# Shaping a nanobody against an Alteromonadales glutaredoxin

How does a binder grip a surface where oily side chains sit beside exposed polar backbone? Covering the side chains frees them from water, but covering the backbone costs hydrogen bonds unless the binder replaces them. The loops and helices of this site on glutaredoxin from Alteromonadales pose both problems at once.

Target sequence: MNKTPTQEDSLTLYHFVGCPFCTIAISPIKKLNLNVEMRDTMQNPQYRAELVKAMGRGTVPVLKIVAKDGTEKWLPESRDIAKYLEQKYG

Starting nanobody: QVQLQESGGGLVQAGGSLRLSCAASGRTSSIASMAWFRQTPGKEREFVAAIIWSDGRTLYADSVKGRLTISRGNAKNTVSLQMNVLKPDDTAVYYCAALDGEHRGEFAYWGQGTQVTVSS

Predicted structure:
């Protein structure tokens, strides 16, 4: 498995299959071979509930970033997610 | 608040073509994307294709790439699914769906479906 040499953060993408905006975020995940847990919010009501609790709404995609020290960040907006991933791991 | 109506389903021989259409009515200004899903008896509903309303970008399931094409239709707030080189495995009820731009957590609006049957 080819990983980015410095991926120490735990990454989770909240998305659903068929969401065209989500493909913008998924593209760099695949390009950079990042290890990202995919949580489908249409198929799993619990994942939608997690997202609403964290963000106040169920809009996808959202990238959950958990640093090694446990610090959480929830990054919305597909273009911002793509930019973040390219800048940090590209 | 938004109604979706599919048309164009029917019976076709393998290798043939069909064109499905879906028209949106009601409070359509909030629609960000329209999509096609399909379902066969006993299986979960399967994503087929979607189009982003504002810029026309498309997304396809791998199983249909190169054979099925989603595009905006000729009429306002309409999408089409051009279905070529149809296979018996494409037999299903095809559903049109719409994604609300302010609540993009799910496809909130669905049509009643149109049957496509591909005979060998």
């Amino acid at each position: 498995m080819n990983k980015t040499p410095t991926q120490e953060d735990s990454l989770t993408l909240y998305h659903f299959v068929g969401c065209p905006f989500c493909t913008i975020a998924i593209s760099p995940i695949k390009k950079l071979n990042l290890n990202v847990e995919m949580r489908d919010t249409m198929q799993n009501p619990q994942y939608r509930a997690e997202l609403v609790k964290a963000m106040g709404r169920g809009t996808v995609p959202v990238l959950k970033i958990v640093a090694k020290d446990g610090t959480e960040k929830w990054l919305p907006e597909s273009r911002d997610i793509a930019k973040y991933l390219e800048q940090k791991y590209g | 608040q938004v109604q979706l109506q599919e048309s164009g389903g029917g019976l076709v021989q393998a290798g043939g073509s069909l064109r499905l259409s879906c028209a949106a009515s009601g409070r359509t200004s909030s629609i960000a994307s329209m999509a096609w899903f399909r379902q066969t008896p006993g299986k979960e509903r399967e994503f087929v294709a979607a189009i982003i309303w504002s810029d026309g970008r498309t997304l396809y399931a791998d199983s249909v790439k190169g054979r099925l094409t989603i595009s905006r239709g000729n009429a306002k707030n309409t999408v089409s699914l051009q279905m070529n080189v149809l296979k018996p495995d494409d037999t299903a009820v095809y559903y049109c769906a719409a994604l609300d731009g302010e609540h993009r957590g799910e496809f909130a609006y669905w049509g009643q479906g149109t049957q496509v049957t591909v005979s060998s």

All structures and binding effects here are computed, so experiments might tell a different story. Residues are numbered sequentially along each chain, without an antibody numbering scheme. Every change is made to the nanobody, and each variant is compared with the current lead, the best design so far.

## CDR2 beside the target's P20 and T23

The binder's I52 rests on the target's P20. Does I52R leave predicted binding unchanged?

No, it goes down. The variant has no reliable pose, but a charged side chain probably suits the nonpolar proline ring poorly.

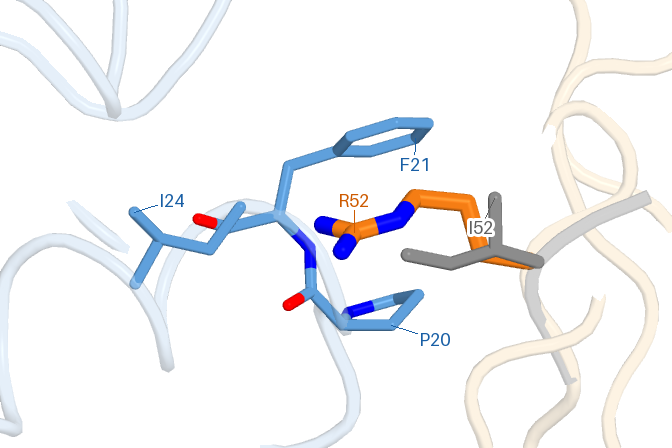
I52R laid onto the earlier pose near target P20, F21 and I24, with the old side chain gray, the new one orange and target residues blue. Each close-up shows one of several predicted models, with close polar atoms joined by dashes; a bond that most other predictions lack is treated as absent in the text.

L59 lies against the target's G18 and T23. Is L59V predicted to bind more strongly than the current lead?

No, more weakly. Its placement is uncertain, though the shorter valine may fail to reach the surface that leucine covers.

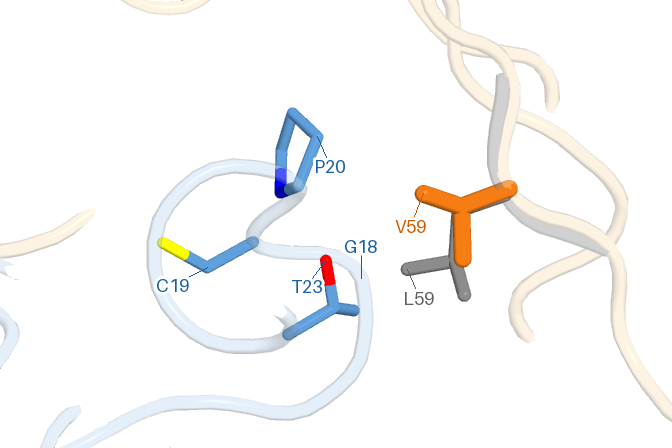
L59V laid onto the earlier pose, with target G18, C19, P20 and T23.

## Around the target's F16, F21 and M42

In CDR3, F107 touches the target's F16 and G18. Does F107Y deserve priority when choosing binders to make?

Yes, predicted binding rises, and this becomes the current lead. Tyrosine keeps both contacts and adds a hydrogen bond to the G18 backbone, which likely outweighs the lost contact between binder S33 and target P20.

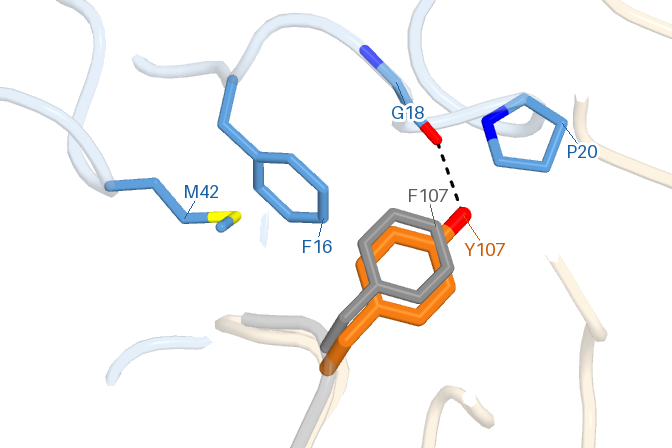
F107Y with target F16, G18, P20 and M42.

I52 now meets both P20 and F21 on the target. Is modelled binding worse or better with I52W?

Worse. No dependable pose emerges. Tryptophan is largely nonpolar, so its bulk is the likelier problem.

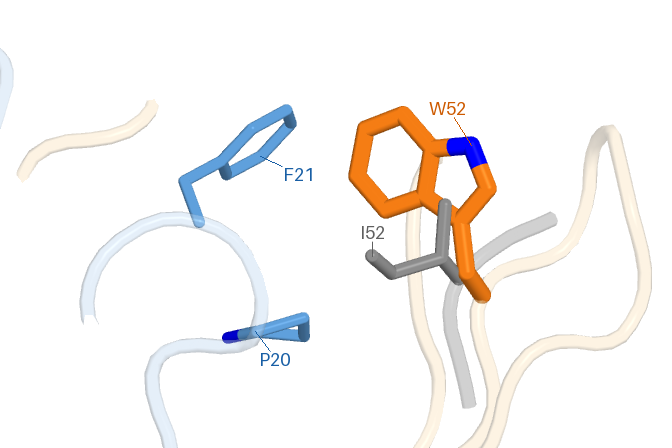
I52W beside target P20 and F21.

E106 in CDR3 only grazes the target's F16, M42 and R48. What is the net effect of E106Y?

A predicted gain, and the change is carried forward. Y106 settles against M42 and R48, probably because a broad ring covers their long side chains better than glutamate does. Binder F37, L99 and R104 also gain contacts with target M42, F16 and T59, respectively.

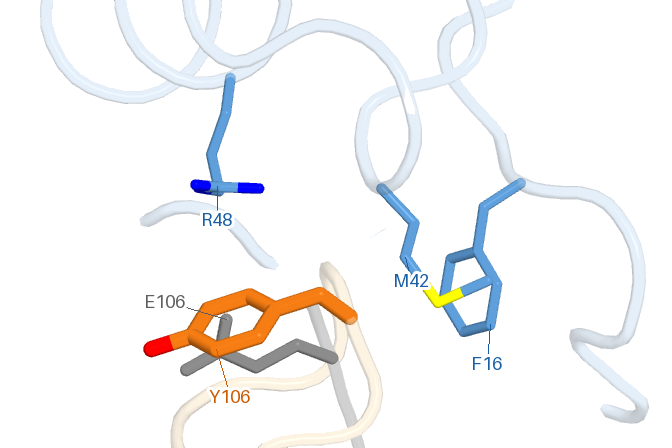
E106Y with target F16, M42 and R48.

A32 in CDR1 sits against the target's F21. Does A32P leave computed binding unchanged?

No, it drops sharply. Proline still touches F21, and the backbone of binder H103 gains a hydrogen bond to target T59, but R104 and G105 lose theirs to target V60, T41 and G58. A stiffer CDR1 may shift how CDR3 sits.

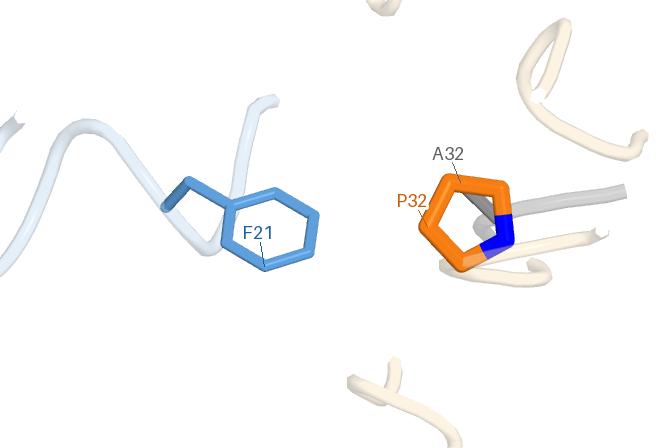
A32P beside target F21.

## The target's G18 loop and its surroundings

Y107 contacts the target's F16 and M42 and hydrogen-bonds to its G18 backbone. Is Y107K expected to bind more strongly than the current lead?

No, far more weakly, and it cannot be placed with confidence. A flexible, charged lysine probably replaces neither the ring's flat surface nor its well-positioned hydroxyl.

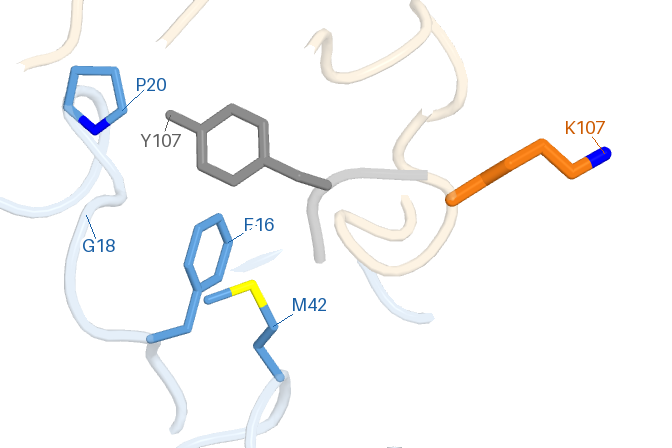
Y107K laid onto the earlier pose, with target F16, G18, P20 and M42.

L59 in CDR2 now spans the target's G18, P20 and T23. Should L59W be a priority?

No, predicted binding falls steeply. Tryptophan keeps P20 and T23 but leaves G18. Binder L99 parts from target F16, and CDR3 loses backbone bonds to target V60 and T41, suggesting that the large ring nudges the nanobody out of position.

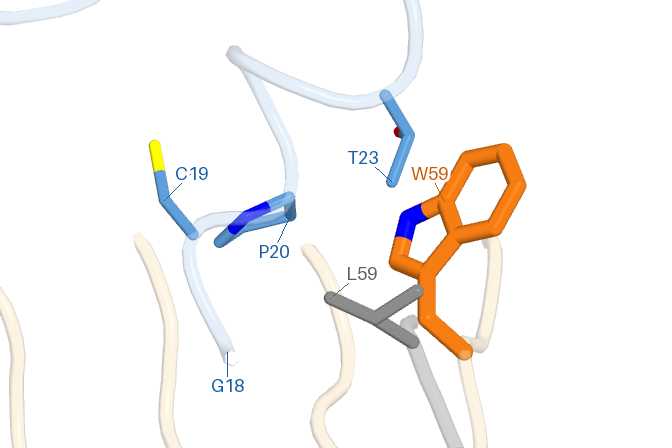
L59W with target G18, C19, P20 and T23.

In CDR3, L99 touches the target's F16 and F21, while the G105 backbone bonds to target T41 and G58. Is predicted binding worse or better with L99F+G105V?

Much worse. F99 adds a contact with target P20, and V105 touches G58 but loses both hydrogen bonds. Elsewhere, binder H103 bonds to target T59 and binder L59 leaves target G18. Branched valine may distort the loop, although either change could be responsible.

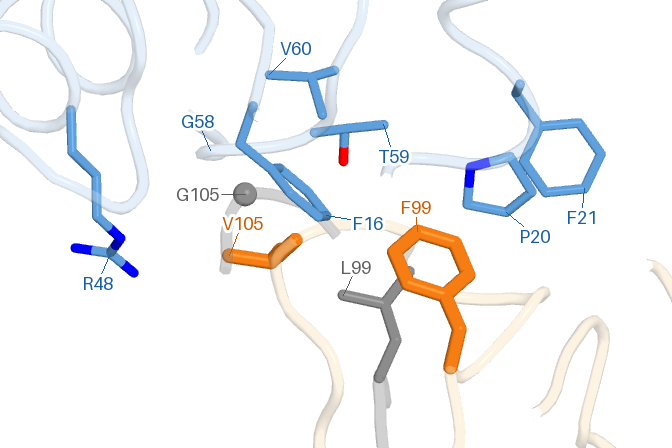
L99F+G105V with target F16, P20, F21, R48, G58, T59 and V60.

Y107 links the target's F16, M42 and G18 backbone. What is the net effect of Y107H?

A large predicted loss, with no trustworthy pose. Histidine is aromatic and can hydrogen-bond, but it may be too short and polar to do both of tyrosine's jobs.

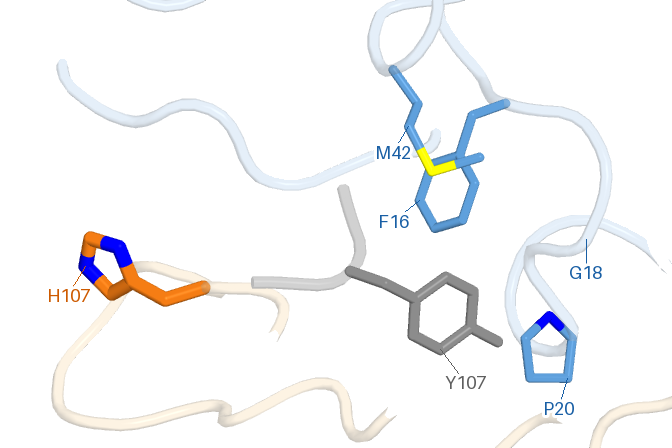
Y107H laid onto the earlier pose, with target F16, G18, P20 and M42.

## The CDR3 and CDR2 flanks

Y106 lies on the target's M42 and R48. Does Y106S leave modelled binding unchanged?

No, it goes down. Serine keeps only M42, binder L99 leaves target F16, and G105 loses its bonds to target T41 and G58. The ring seems to help seat the surrounding loop.

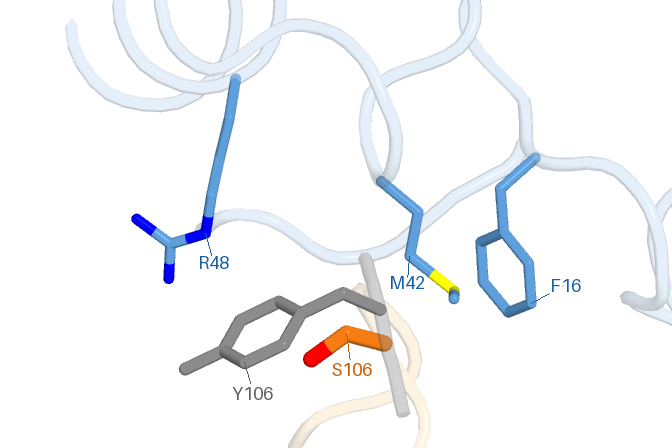
Y106S with target F16, M42 and R48.

L59 covers the target's G18, P20 and T23. Is L59H a stronger binder than the current lead?

No, it is predicted to be far weaker, and its pose is unresolved. Together with the valine and tryptophan results, this suggests that leucine's shape and nonpolar character both matter.

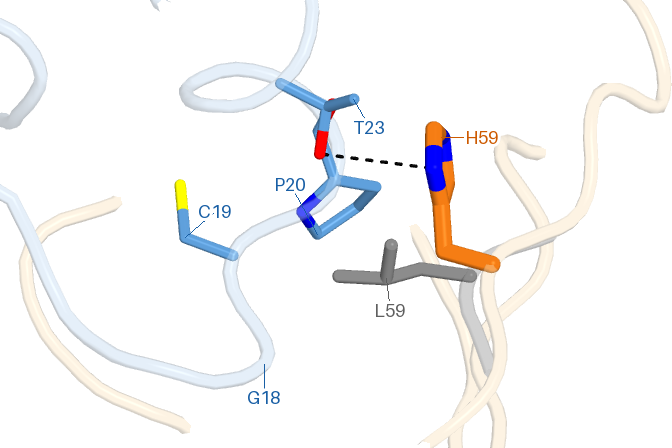
L59H with target G18, C19, P20 and T23.

G101 in CDR3 makes only glancing contact with the target's R57. Is G101Y worth prioritizing?

No, computed binding falls greatly. Tyrosine finds no stable partner, while R104 and G105 lose backbone bonds to target V60, T41 and G58. A bulky ring here may reshape the loop.

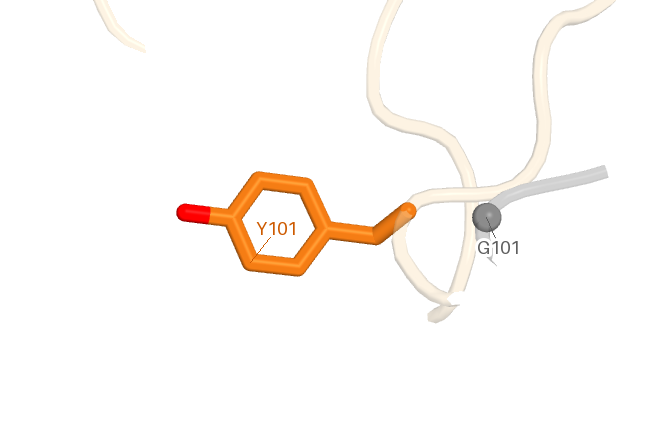
G101Y, with no target residue close enough to draw.

I52 contacts the target's P20 and F21, and L99 contacts its F16 and F21. Is predicted binding worse or better with I52R+L99V?

Much worse, with no reliable pose. Both changes may strip nonpolar cover from F21. I52R alone is unfavorable in the starting design, but the share due to L99V is unknown.

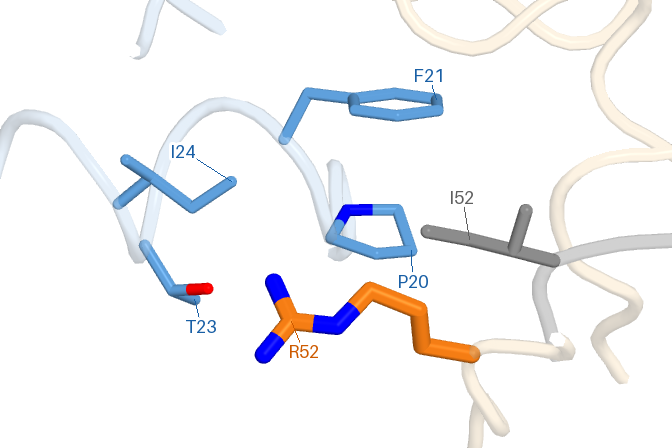
I52R with target P20, F21, T23 and I24.

The binder's own R57, in CDR2, just brushes the target's I24. What is the net effect of R57I?

A predicted loss. Isoleucine does settle on I24, and binder D55 and R104 form salt bridges with target R79 and E77, respectively. However, F37 and L99 leave target M42 and F16, and R104 loses its backbone bond to target V60. Those losses apparently outweigh the gains.

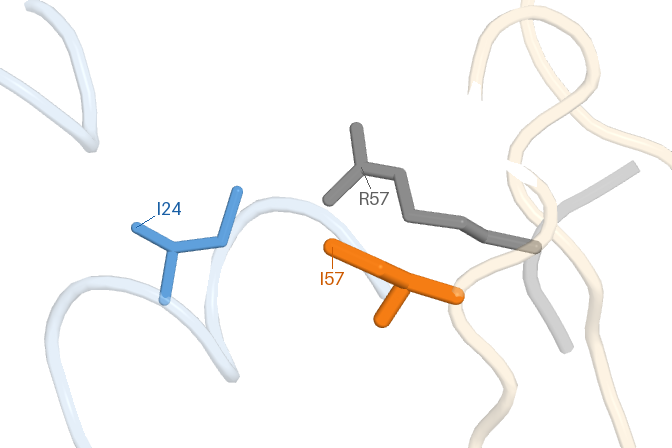
R57I beside target I24.

## CDR3 along the target's loops

G101 skims the target's R57, and the G105 backbone bonds to target T41 and G58. Does G101D+G105S leave predicted binding unchanged?

No, it goes up, and both changes join the current lead. D101 has no lasting target contact. S105 keeps glycine's bonds, adds a backbone bond to target M42, nestles against target R48 and G58, and offers its hydroxyl to the G58 backbone. Binder R104 also gains a backbone bond to G58. This richer network plausibly explains the gain, but neither change is tested alone.

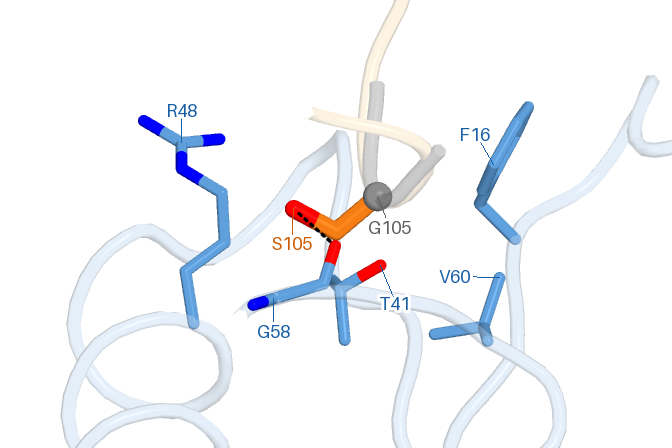
G105S with target F16, T41, R48, G58 and V60.

Y106 covers the target's M42 and R48, while Y107 engages its F16, M42 and G18. Is Y106E+Y107F expected to bind more strongly than the current lead?

No, far more weakly, and no clear pose is found. The pair undoes two earlier gains, presumably giving up ring packing at 106 and the hydroxyl's bond at 107.

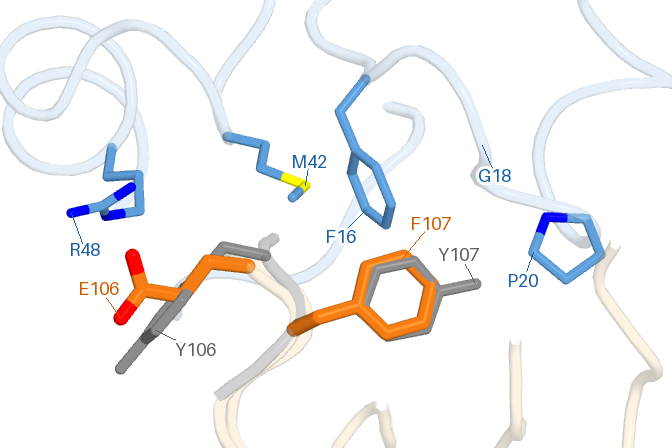
Y106E+Y107F laid onto the earlier pose, with target F16, G18, P20, M42 and R48.

L99 meets the target's F16 and F21, and Y106 meets its M42 and R48. Should L99F+Y106P be given priority?

No, modelled binding falls sharply. Without a dependable pose the cause stays open: phenylalanine may crowd the target's rings, while proline removes an aromatic surface and constrains the backbone beside S105.

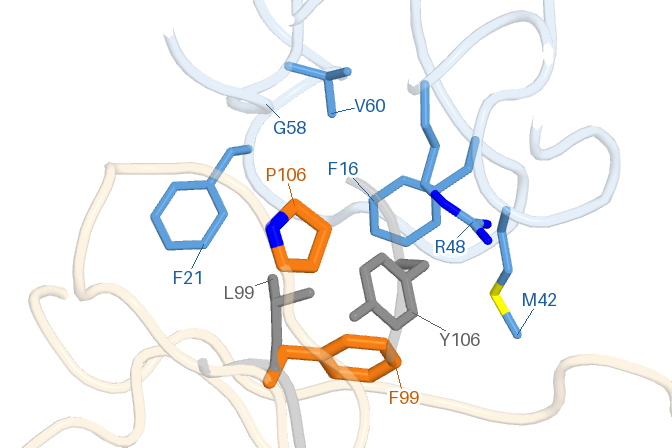
L99F+Y106P laid onto the earlier pose, with target F16, F21, M42, R48, G58 and V60.

## CDR1 facing the target's P20 and F21

S33 lies just within reach of the target's P20 and F21. Is predicted binding worse or better with S33D?

Much worse, and the variant's placement is uncertain. Aspartate probably pays for shedding water beside nonpolar rings that cannot balance its charge.

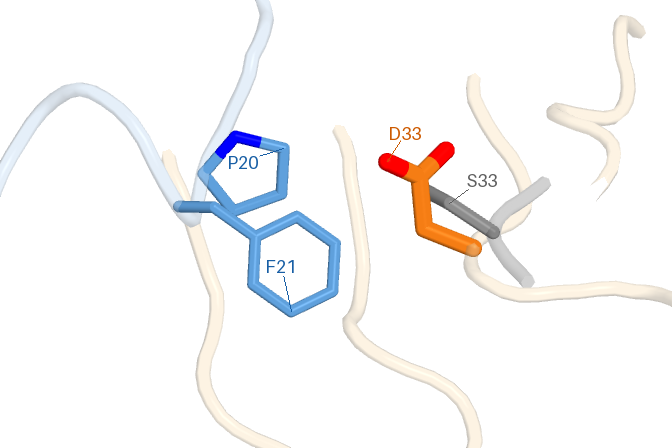
S33D beside target P20 and F21.

## The whole interface

The best design overall carries G101D+G105S+E106Y+F107Y. It is predicted to bind far better than the starting nanobody, with moderate confidence in the modelled interface.

Final nanobody: QVQLQESGGGLVQAGGSLRLSCAASGRTSSIASMAWFRQTPGKEREFVAAIIWSDGRTLYADSVKGRLTISRGNAKNTVSLQMNVLKPDDTAVYYCAALDDEHRSYYAYWGQGTQVTVSS

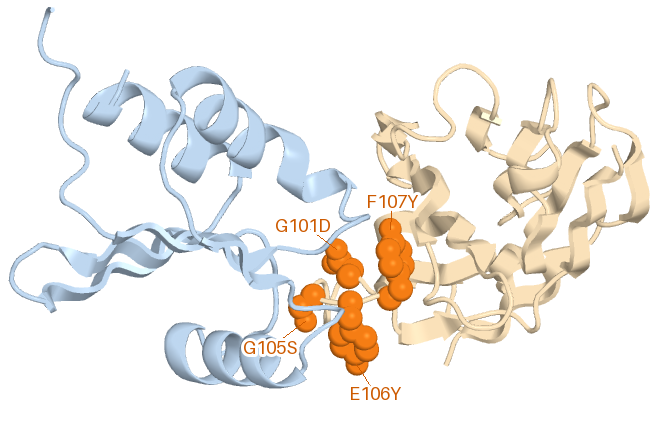
The final complex, with the target pale blue, the binder pale orange and side chains that differ from the start shown as orange spheres.

The predictions favor a CDR3 that answers both sides of this site's chemistry. Tyrosine at 106 covers the target's M42 and R48, and tyrosine at 107 covers its F16 and M42 while bonding to the G18 backbone. Beside them, R104 and a small, polar S105 hydrogen-bond with the target's loops at T41, M42, G58 and V60. Serine at 105 is supported only in company with D101.

Around this core, the predictions favor modestly sized nonpolar side chains: A32 on the target's F21, I52 on its P20 and F21, L59 across its G18, P20 and T23, and L99 against its F16 and F21. The framework adds aromatic cover, with F37 and W110 on target M42 and F47 on target G18.

They disfavor charge at binder positions 33, 52 and 107, bulky rings at 52, 59 and 101, proline at 32, valine or histidine at 59, and the loss of either tyrosine. Above all, a new contact appears to be a poor trade when it costs CDR3 its backbone hydrogen bonds.